Editing a minibinder against a Pseudomonadaceae ester cyclase

The target was an ester cyclase from Pseudomonadaceae: MSADGRKKRVCNHIDLSWNKGRLALSEQMQSKYFAYKGSFIGQPLNSAGFAELVRNVRTAMPDLEVVVDECICEGHKVVTSSTVMGTLATPLFGYSVADKILAIAVMSVWTLNPAGDIEEIHTLIDLEGVHQQLGIETPLSMLLSPA

The starting design was a minibinder of 94 residues: GKAESLLSLAKLSEKKEKRIEELVEEVKREGVSEAGVALFEDLMEKFLRQMVARAKRIIEEAEDPDSEEFVEKLEKWMEEFFAKMVEQAREAVQ

Structure prediction before any mutation:
Amino acid sequence: MSADGRKKRVCNHIDLSWNKGRLALSEQMQSKYFAYKGSFIGQPLNSAGFAELVRNVRTAMPDLEVVVDECICEGHKVVTSSTVMGTLATPLFGYSVADKILAIAVMSVWTLNPAGDIEEIHTLIDLEGVHQQLGIETPLSMLLSPA
Amino acid sequence: GKAESLLSLAKLSEKKEKRIEELVEEVKREGVSEAGVALFEDLMEKFLRQMVARAKRIIEEAEDPDSEEFVEKLEKWMEEFFAKMVEQAREAVQ
Repeated sequence: MSADGRKKRVCNHIDLSWNKGRLALSEQMQSKYFAYKGSFIGQPLNSAGFAELVRNVRTAMPDLEVVVDECICEGHKVVTSSTVMGTLATPLFGYSVADKILAIAVMSVWTLNPAGDIEEIHTLIDLEGVHQQLGIETPLSMLLSPA
Repeated sequence: GKAESLLSLAKLSEKKEKRIEELVEEVKREGVSEAGVALFEDLMEKFLRQMVARAKRIIEEAEDPDSEEFVEKLEKWMEEFFAKMVEQAREAVQ
């Protein structure tokens, strides 16, 4: 599989899972050893756990859309810089601020095996940005507030 | 089929980028800290990207995207979304 092929596979996975909710199809792109890791997750998720995460987020933001801003391939690794966009319709992860717009910066490192199946996604979310967009005070946001 | 609505989107997007520059100066004059101004600008840029992406999807799914009625509704939606963006970003930096 070419570098362009790996990039396309990653973007297709994002589209099938996050944008379309076709989780049976996106699972076919994952290896049996698939792990989803995130800075916001205590333990890695297997395929079933990732599907549940996607369902939960899509339910809280029915207008969810992920836009890939940049996609870089080096060897069997793909890096995506993406924006996760939507409007909160119901509480999500303890955030209960209805009608707030979210445009969340996300960076992910994808590991593909020789067969081209996705073995790992490691995602970092700009969580401070989420708090700022929702108007939630944090130690850092208190330093940035107008005096 | 979609040329008129896509042109309208491009023109309105460019206009809103310039409006954001004006709003940044307004926020500065209101006494928002340098860090708060940077946050406001960052939020507005992110939200504008969301507006444009959503507008493109609305155009893609439309039955008659070049009709005068559709273009007018799209522009109204974009103005309303932009107003919400401004309100939310201002609240975030207070």

All structures and effects on binding described here were predicted by a computer model, and none was measured in a laboratory.

The first variant put asparagine in place of Leu39, on the binder's second helix, and it performed about as well in silico as the starting design. Leucine had rested against the target's Gln132. Asparagine kept that contact and added a hydrogen bond to the same residue. Two amide side chains pair readily, but they also pair with water, which may be why the new bond brought no net gain. The starting design remained the parent, meaning the best design so far and the base for the next edit.

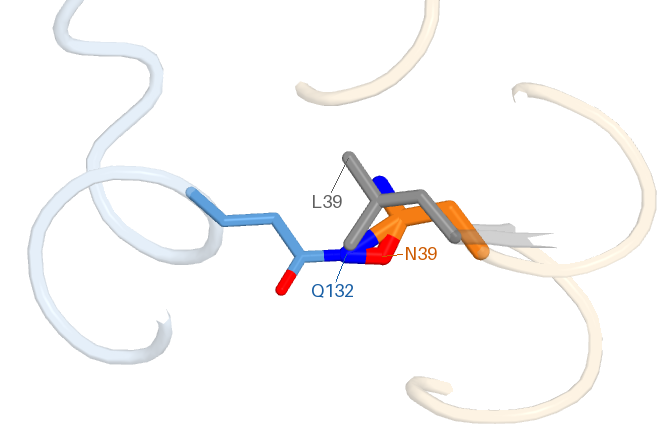
Asparagine in place of binder Leu39 beside target Gln132, with the old side chain in gray, the new one in orange and the target in blue. The close-ups each come from a single predicted structure, whose polar contacts are dashed; only those that persist from model to model count as bonds in the text.

Glutamine in place of Ala35, together with asparagine in place of Arg54, underperformed the parent in silico. Both positions lay on the second helix. Ala35 had only grazed the target's Leu144, whereas Arg54 had leaned on the target's Asp63, hydrogen bonded to its backbone and formed a salt bridge with nearby Glu65. The variant could not be placed on the target reliably, so its contacts were unknown. Taking a long, positive side chain away from an acidic patch was a plausible cause, though the two edits could not be separated. Neither was kept.

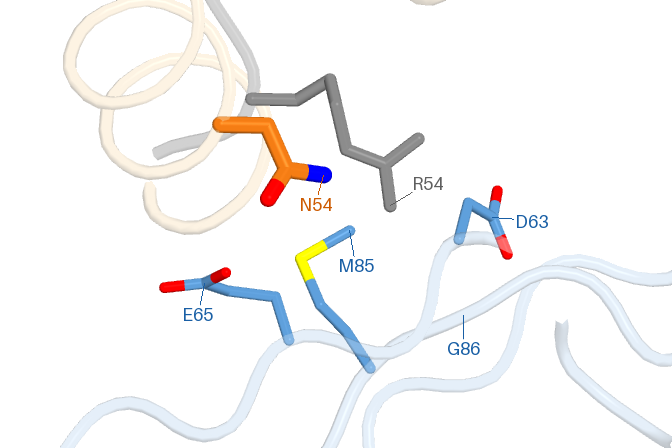
Asparagine in place of binder Arg54, with target Asp63, Glu65, Met85 and Gly86.

On the third helix, arginines in place of both Lys84 and Gln88 were expected to hurt binding. In the parent, Lys84 lay against the target's Asp99 and Ile101 and hydrogen bonded to the backbone of Asp99. Gln88 touched the target's Lys100 and Ile101 and bonded to the backbones of Ile101 and Gln133. The model found no convincing arrangement for the edited pair of proteins. Backbone hydrogen bonds demand a particular reach and angle, which the bulkier arginines may have missed, and the parent stayed as it was.

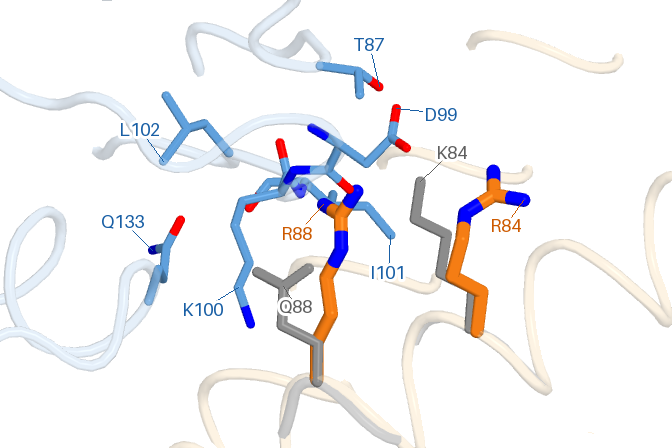
Arginines in place of binder Lys84 and Gln88, laid onto the parent's pose, with target Asp99, Lys100, Ile101 and Gln133 among the residues drawn.

With histidine in place of Ala53, on the second helix, the design outperformed the parent in silico. Alanine had scarcely reached Glu65 and Val67 on a strand of the target. Histidine settled against both, met the target's Met85 and hydrogen bonded to Glu65. There were shifts elsewhere: the binder's Gln50 gained a hydrogen bond to the backbone of target Leu102, Phe47 left target Ala103, and Arg54 lost its bond to the Asp63 backbone and its salt bridge with Glu65. Covering a surface that alanine left open apparently outweighed those losses, and this variant became the parent.

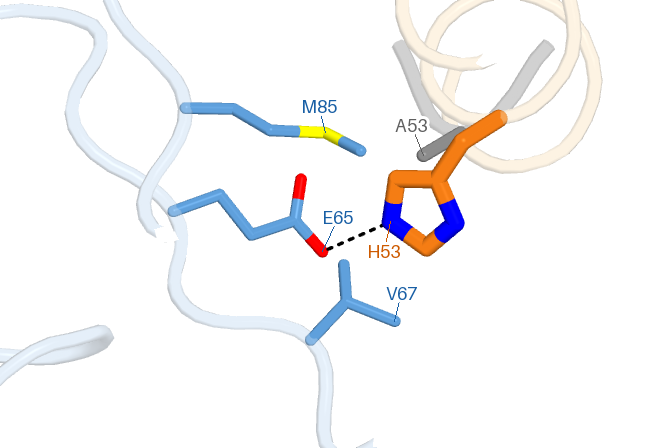
Histidine in place of binder Ala53, with target Glu65, Val67 and Met85.

Aspartate in place of Glu91, on the third helix, was expected neither to help nor to hurt. Glutamate had formed a salt bridge with the target's Lys100, and aspartate, with the same charge but one carbon fewer, hardly reached it. That suggested the bridge contributed little, as is common for charge pairs exposed to water. The parent kept its glutamate.

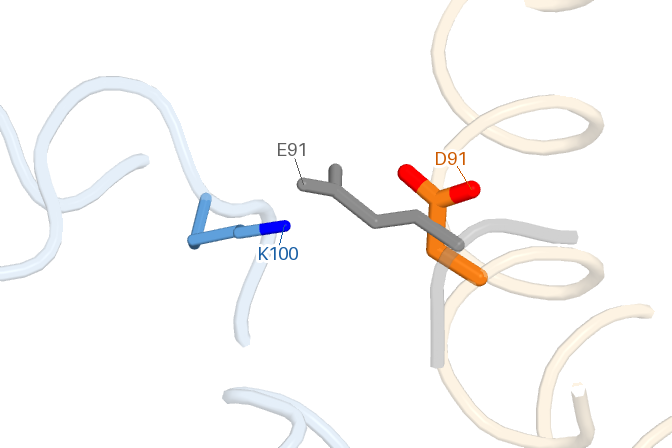
Aspartate in place of binder Glu91, with target Lys100.

A variant with glycine in place of His53 underperformed in silico and was dropped. The edit removed the side chain that had covered the target's Glu65, Val67 and Met85, and no dependable model of the complex emerged. This fitted the earlier comparison with alanine, since the position seemed to need enough bulk to reach the target's strands. Glycine also tends to loosen a helix, which may have added to the cost.

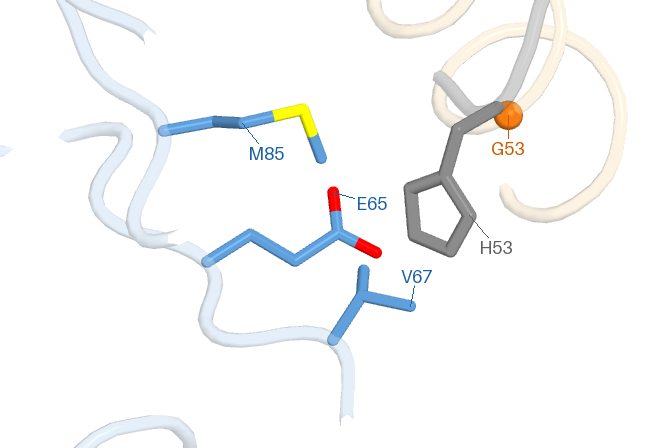
Glycine in place of binder His53, with target Glu65, Val67 and Met85.

Arginine in place of Lys46 and asparagine in place of Arg54, both on the second helix, were together expected to hurt. Lys46 had brushed the target's Ala103, Asp126 and Gln133, and arginine made similarly faint contact with Ala103, Ile104 and Ala105. Arg54 had by now formed a salt bridge with target Asp63, while asparagine held on to nothing consistently. The binder's Ala35 gained contact with target Leu144, but Gln50 lost its bond to the Leu102 backbone. Asparagine at 54 had now appeared in two discarded variants, which cast suspicion on it without isolating it.

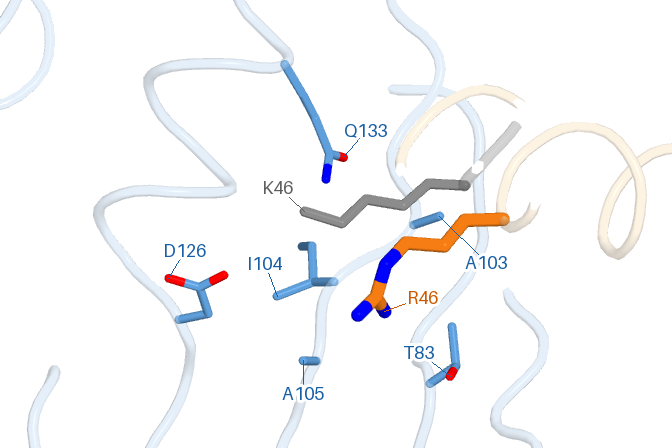
Arginine in place of binder Lys46, with target Thr83, Ala103, Ile104, Ala105, Asp126 and Gln133.

Phenylalanine in place of Gln50, also on the second helix, was expected to help. Glutamine had touched the target's Met85 and hydrogen bonded to the backbones of Gly86 and Leu102. The aromatic ring could make neither bond, but it spread across the target's Asp63, Met85, Gly86 and Ile101. Meanwhile the binder's His53 lost its hydrogen bond to Glu65, and Arg54 its salt bridge with Asp63. Methionine and isoleucine offer a greasy surface, and glycine lets a ring approach the backbone, so burying this patch probably counted for more than the polar contacts given up. Phe50 was carried forward.

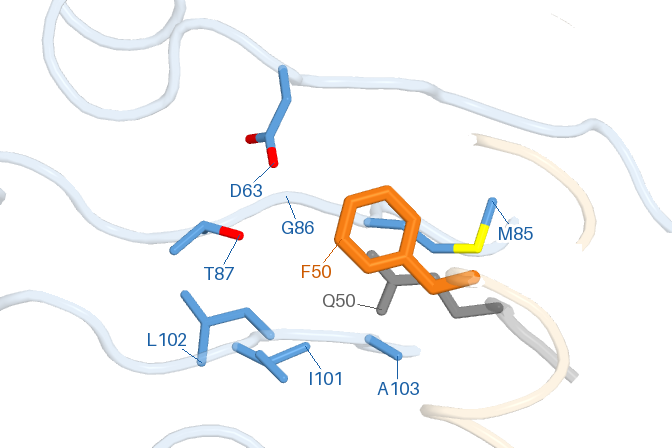
Phenylalanine in place of binder Gln50, with target residues including Asp63, Met85, Gly86, Ile101 and Leu102.

Leucine in place of Ile58 left the design level with the parent in silico. Neither side chain made lasting contact with the target from this spot on the second helix, so the exchange of similar hydrophobic residues had little to act on. It was not adopted.

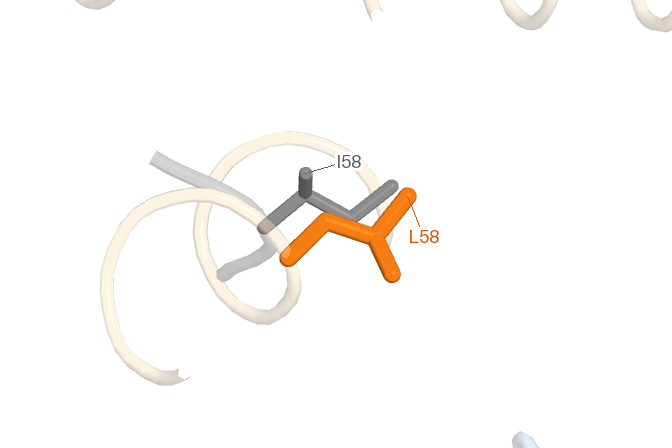
Leucine in place of binder Ile58, with no target residue near enough to draw.

Next came alanine in place of Phe47, on the second helix, which underperformed in silico. The ring had pressed against the target's Ile101 and Gln133, while alanine only skimmed target Met85. The binder's Phe50 also lost hold of Gly86 and Ile101, and its Arg49 lost a hydrogen bond to target Thr83. New contacts from the binder's Lys46 to Thr83, and from His53 and Arg54 to Glu65, did not make up the difference. Phe47 seemed both to cover Ile101 and to help seat the neighboring ring, and it stayed.

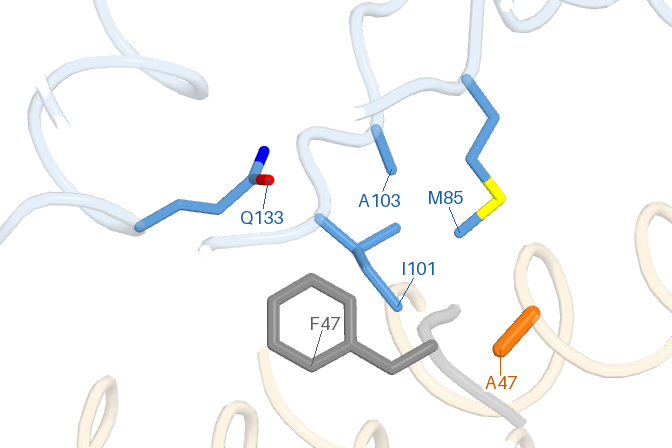
Alanine in place of binder Phe47, with target Met85, Ile101, Ala103 and Gln133.

Two edits on the third helix, alanine in place of the binder's own Met85 and leucine in place of Ala92, gave a variant that outperformed the parent in silico. Shortening the methionine surrendered most of its contact with target Ile101. At 92, where alanine had just grazed target Gln132, leucine lay against Gln133. The binder's Lys46 and Phe47 both closed onto target Ala103, although Gln88 lost its bond to the Gln133 backbone. Redistributing bulk along the helix may have let the binder sit more snugly, but neither edit could be credited alone. Both passed into the new parent.

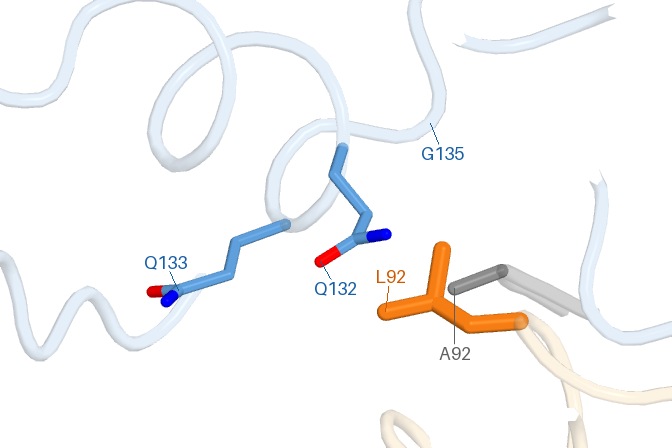
Leucine in place of binder Ala92, with target Gln132, Gln133 and Gly135.

Back on the second helix, leucine in place of Lys46 combined with valine in place of His53 was expected to help. Leucine maintained the contact with target Ala103, a small nonpolar residue likely to suit an uncharged partner. Histidine by this stage rested only on target Val67, whereas valine reached the target's Glu65, Val67 and Met85. The binder's Gln88 also recovered its bond to the Gln133 backbone. Each edit's share was unknown, but position 53 appeared to need a good fit more than a ring or a hydrogen bond. This variant became the parent.

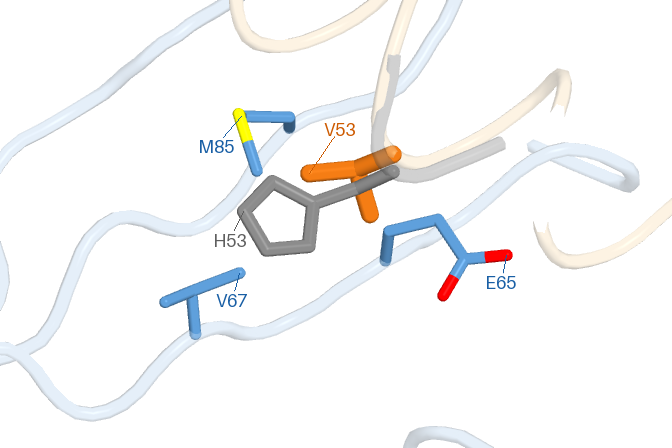
Valine in place of binder His53, with target Glu65, Val67 and Met85.

Serine in place of Ala55 made no appreciable difference in silico. This second-helix position had no regular partner on the target before or after it gained a hydroxyl group, and alanine was retained.

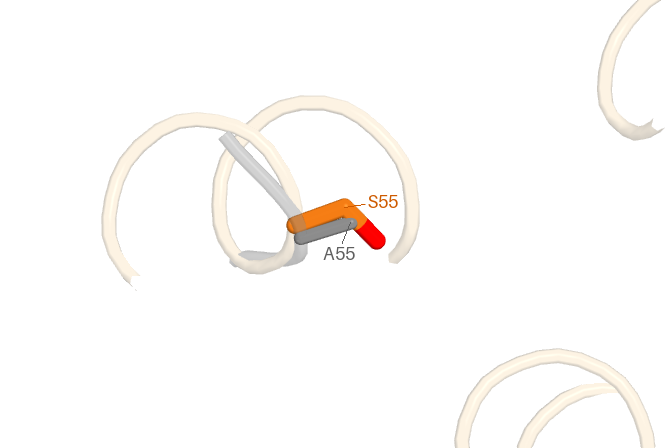
Serine in place of binder Ala55, with no target residue close enough to show.

On the first helix, valine in place of Leu9 roughly matched the parent in silico. Neither residue engaged the target in any sustained way, and the binder seemed to tolerate the smaller side chain. The parent was unchanged.

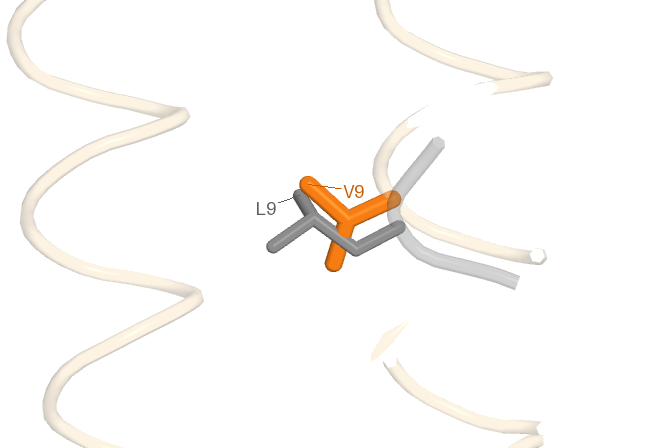
Valine in place of binder Leu9, with no target residue within drawing range.

Leucine in place of Phe50, paired with serine in place of Gln88, underperformed the parent in silico by a wide margin. Phe50 had spanned the target's Asp63, Glu65, Met85, Gly86 and Ile101 from the second helix. From the third, Gln88 had lain along target Lys100 and Ile101 and bonded to the backbones of Ile101 and Gln133. With both shortened, the model could not settle on a binding position. The pair probably weakened the hold of both helices at once, though either edit could have done most of the damage. Both were discarded.

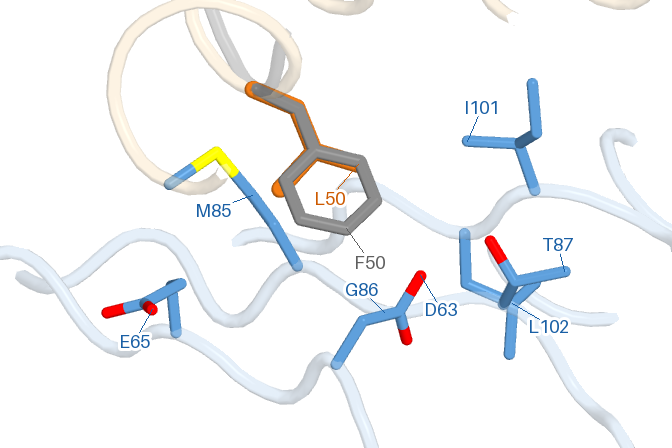
Leucine in place of binder Phe50, laid onto the parent's pose, with target residues including Asp63, Glu65, Met85, Gly86 and Ile101.

The best design overall therefore carried Leu46, Phe50, Val53, Ala85 and Leu92. It far outperformed the starting design in silico, and its interface was predicted with confidence.

Its sequence was: GKAESLLSLAKLSEKKEKRIEELVEEVKREGVSEAGVALFEDLMELFLRFMVVRAKRIIEEAEDPDSEEFVEKLEKWMEEFFAKAVEQARELVQ

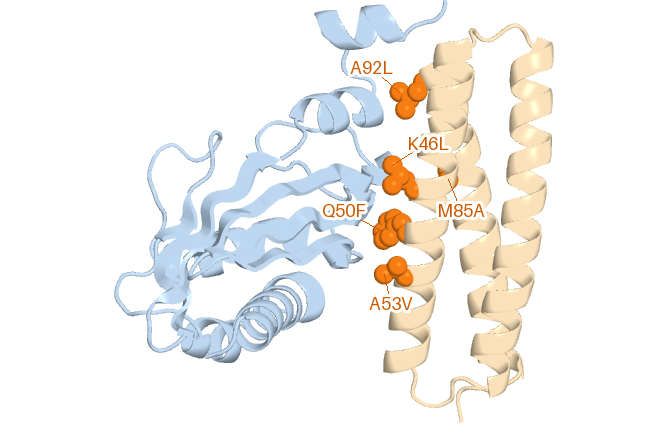
The whole final complex, with the target in pale blue, the binder in pale orange and the side chains that differ from the start as orange spheres.

Above all, the predictions favored a hydrophobic face on the binder's second helix, laid over the target's Val67, Met85, Ile101 and Ala103. Single edits supported large aromatic rings at binder positions 47 and 50, and a side chain bigger than alanine at 53. Valine at 53 with leucine at 46 was favored as a pair, as was alanine at 85 with leucine at 92. Together with the binder's Leu39 and Leu43, Leu92 covered the target's Gln132 and Gln133.

Around that center, the favored design kept long polar side chains. Its Arg49 paired with target Asp69, its Arg54 and Arg57 paired with target Glu65, and its Lys84 and Gln88 reached the target's backbone at Asp99, Ile101 and Gln133. The predictions argued against cutting position 47 down to alanine or 53 to glycine. From paired edits only, they also argued against asparagine at 54, arginines at 84 and 88, and shortening 50 and 88 together. They offered little reward for adjusting the polar contacts at 39 and 91, or for conservative swaps away from the interface.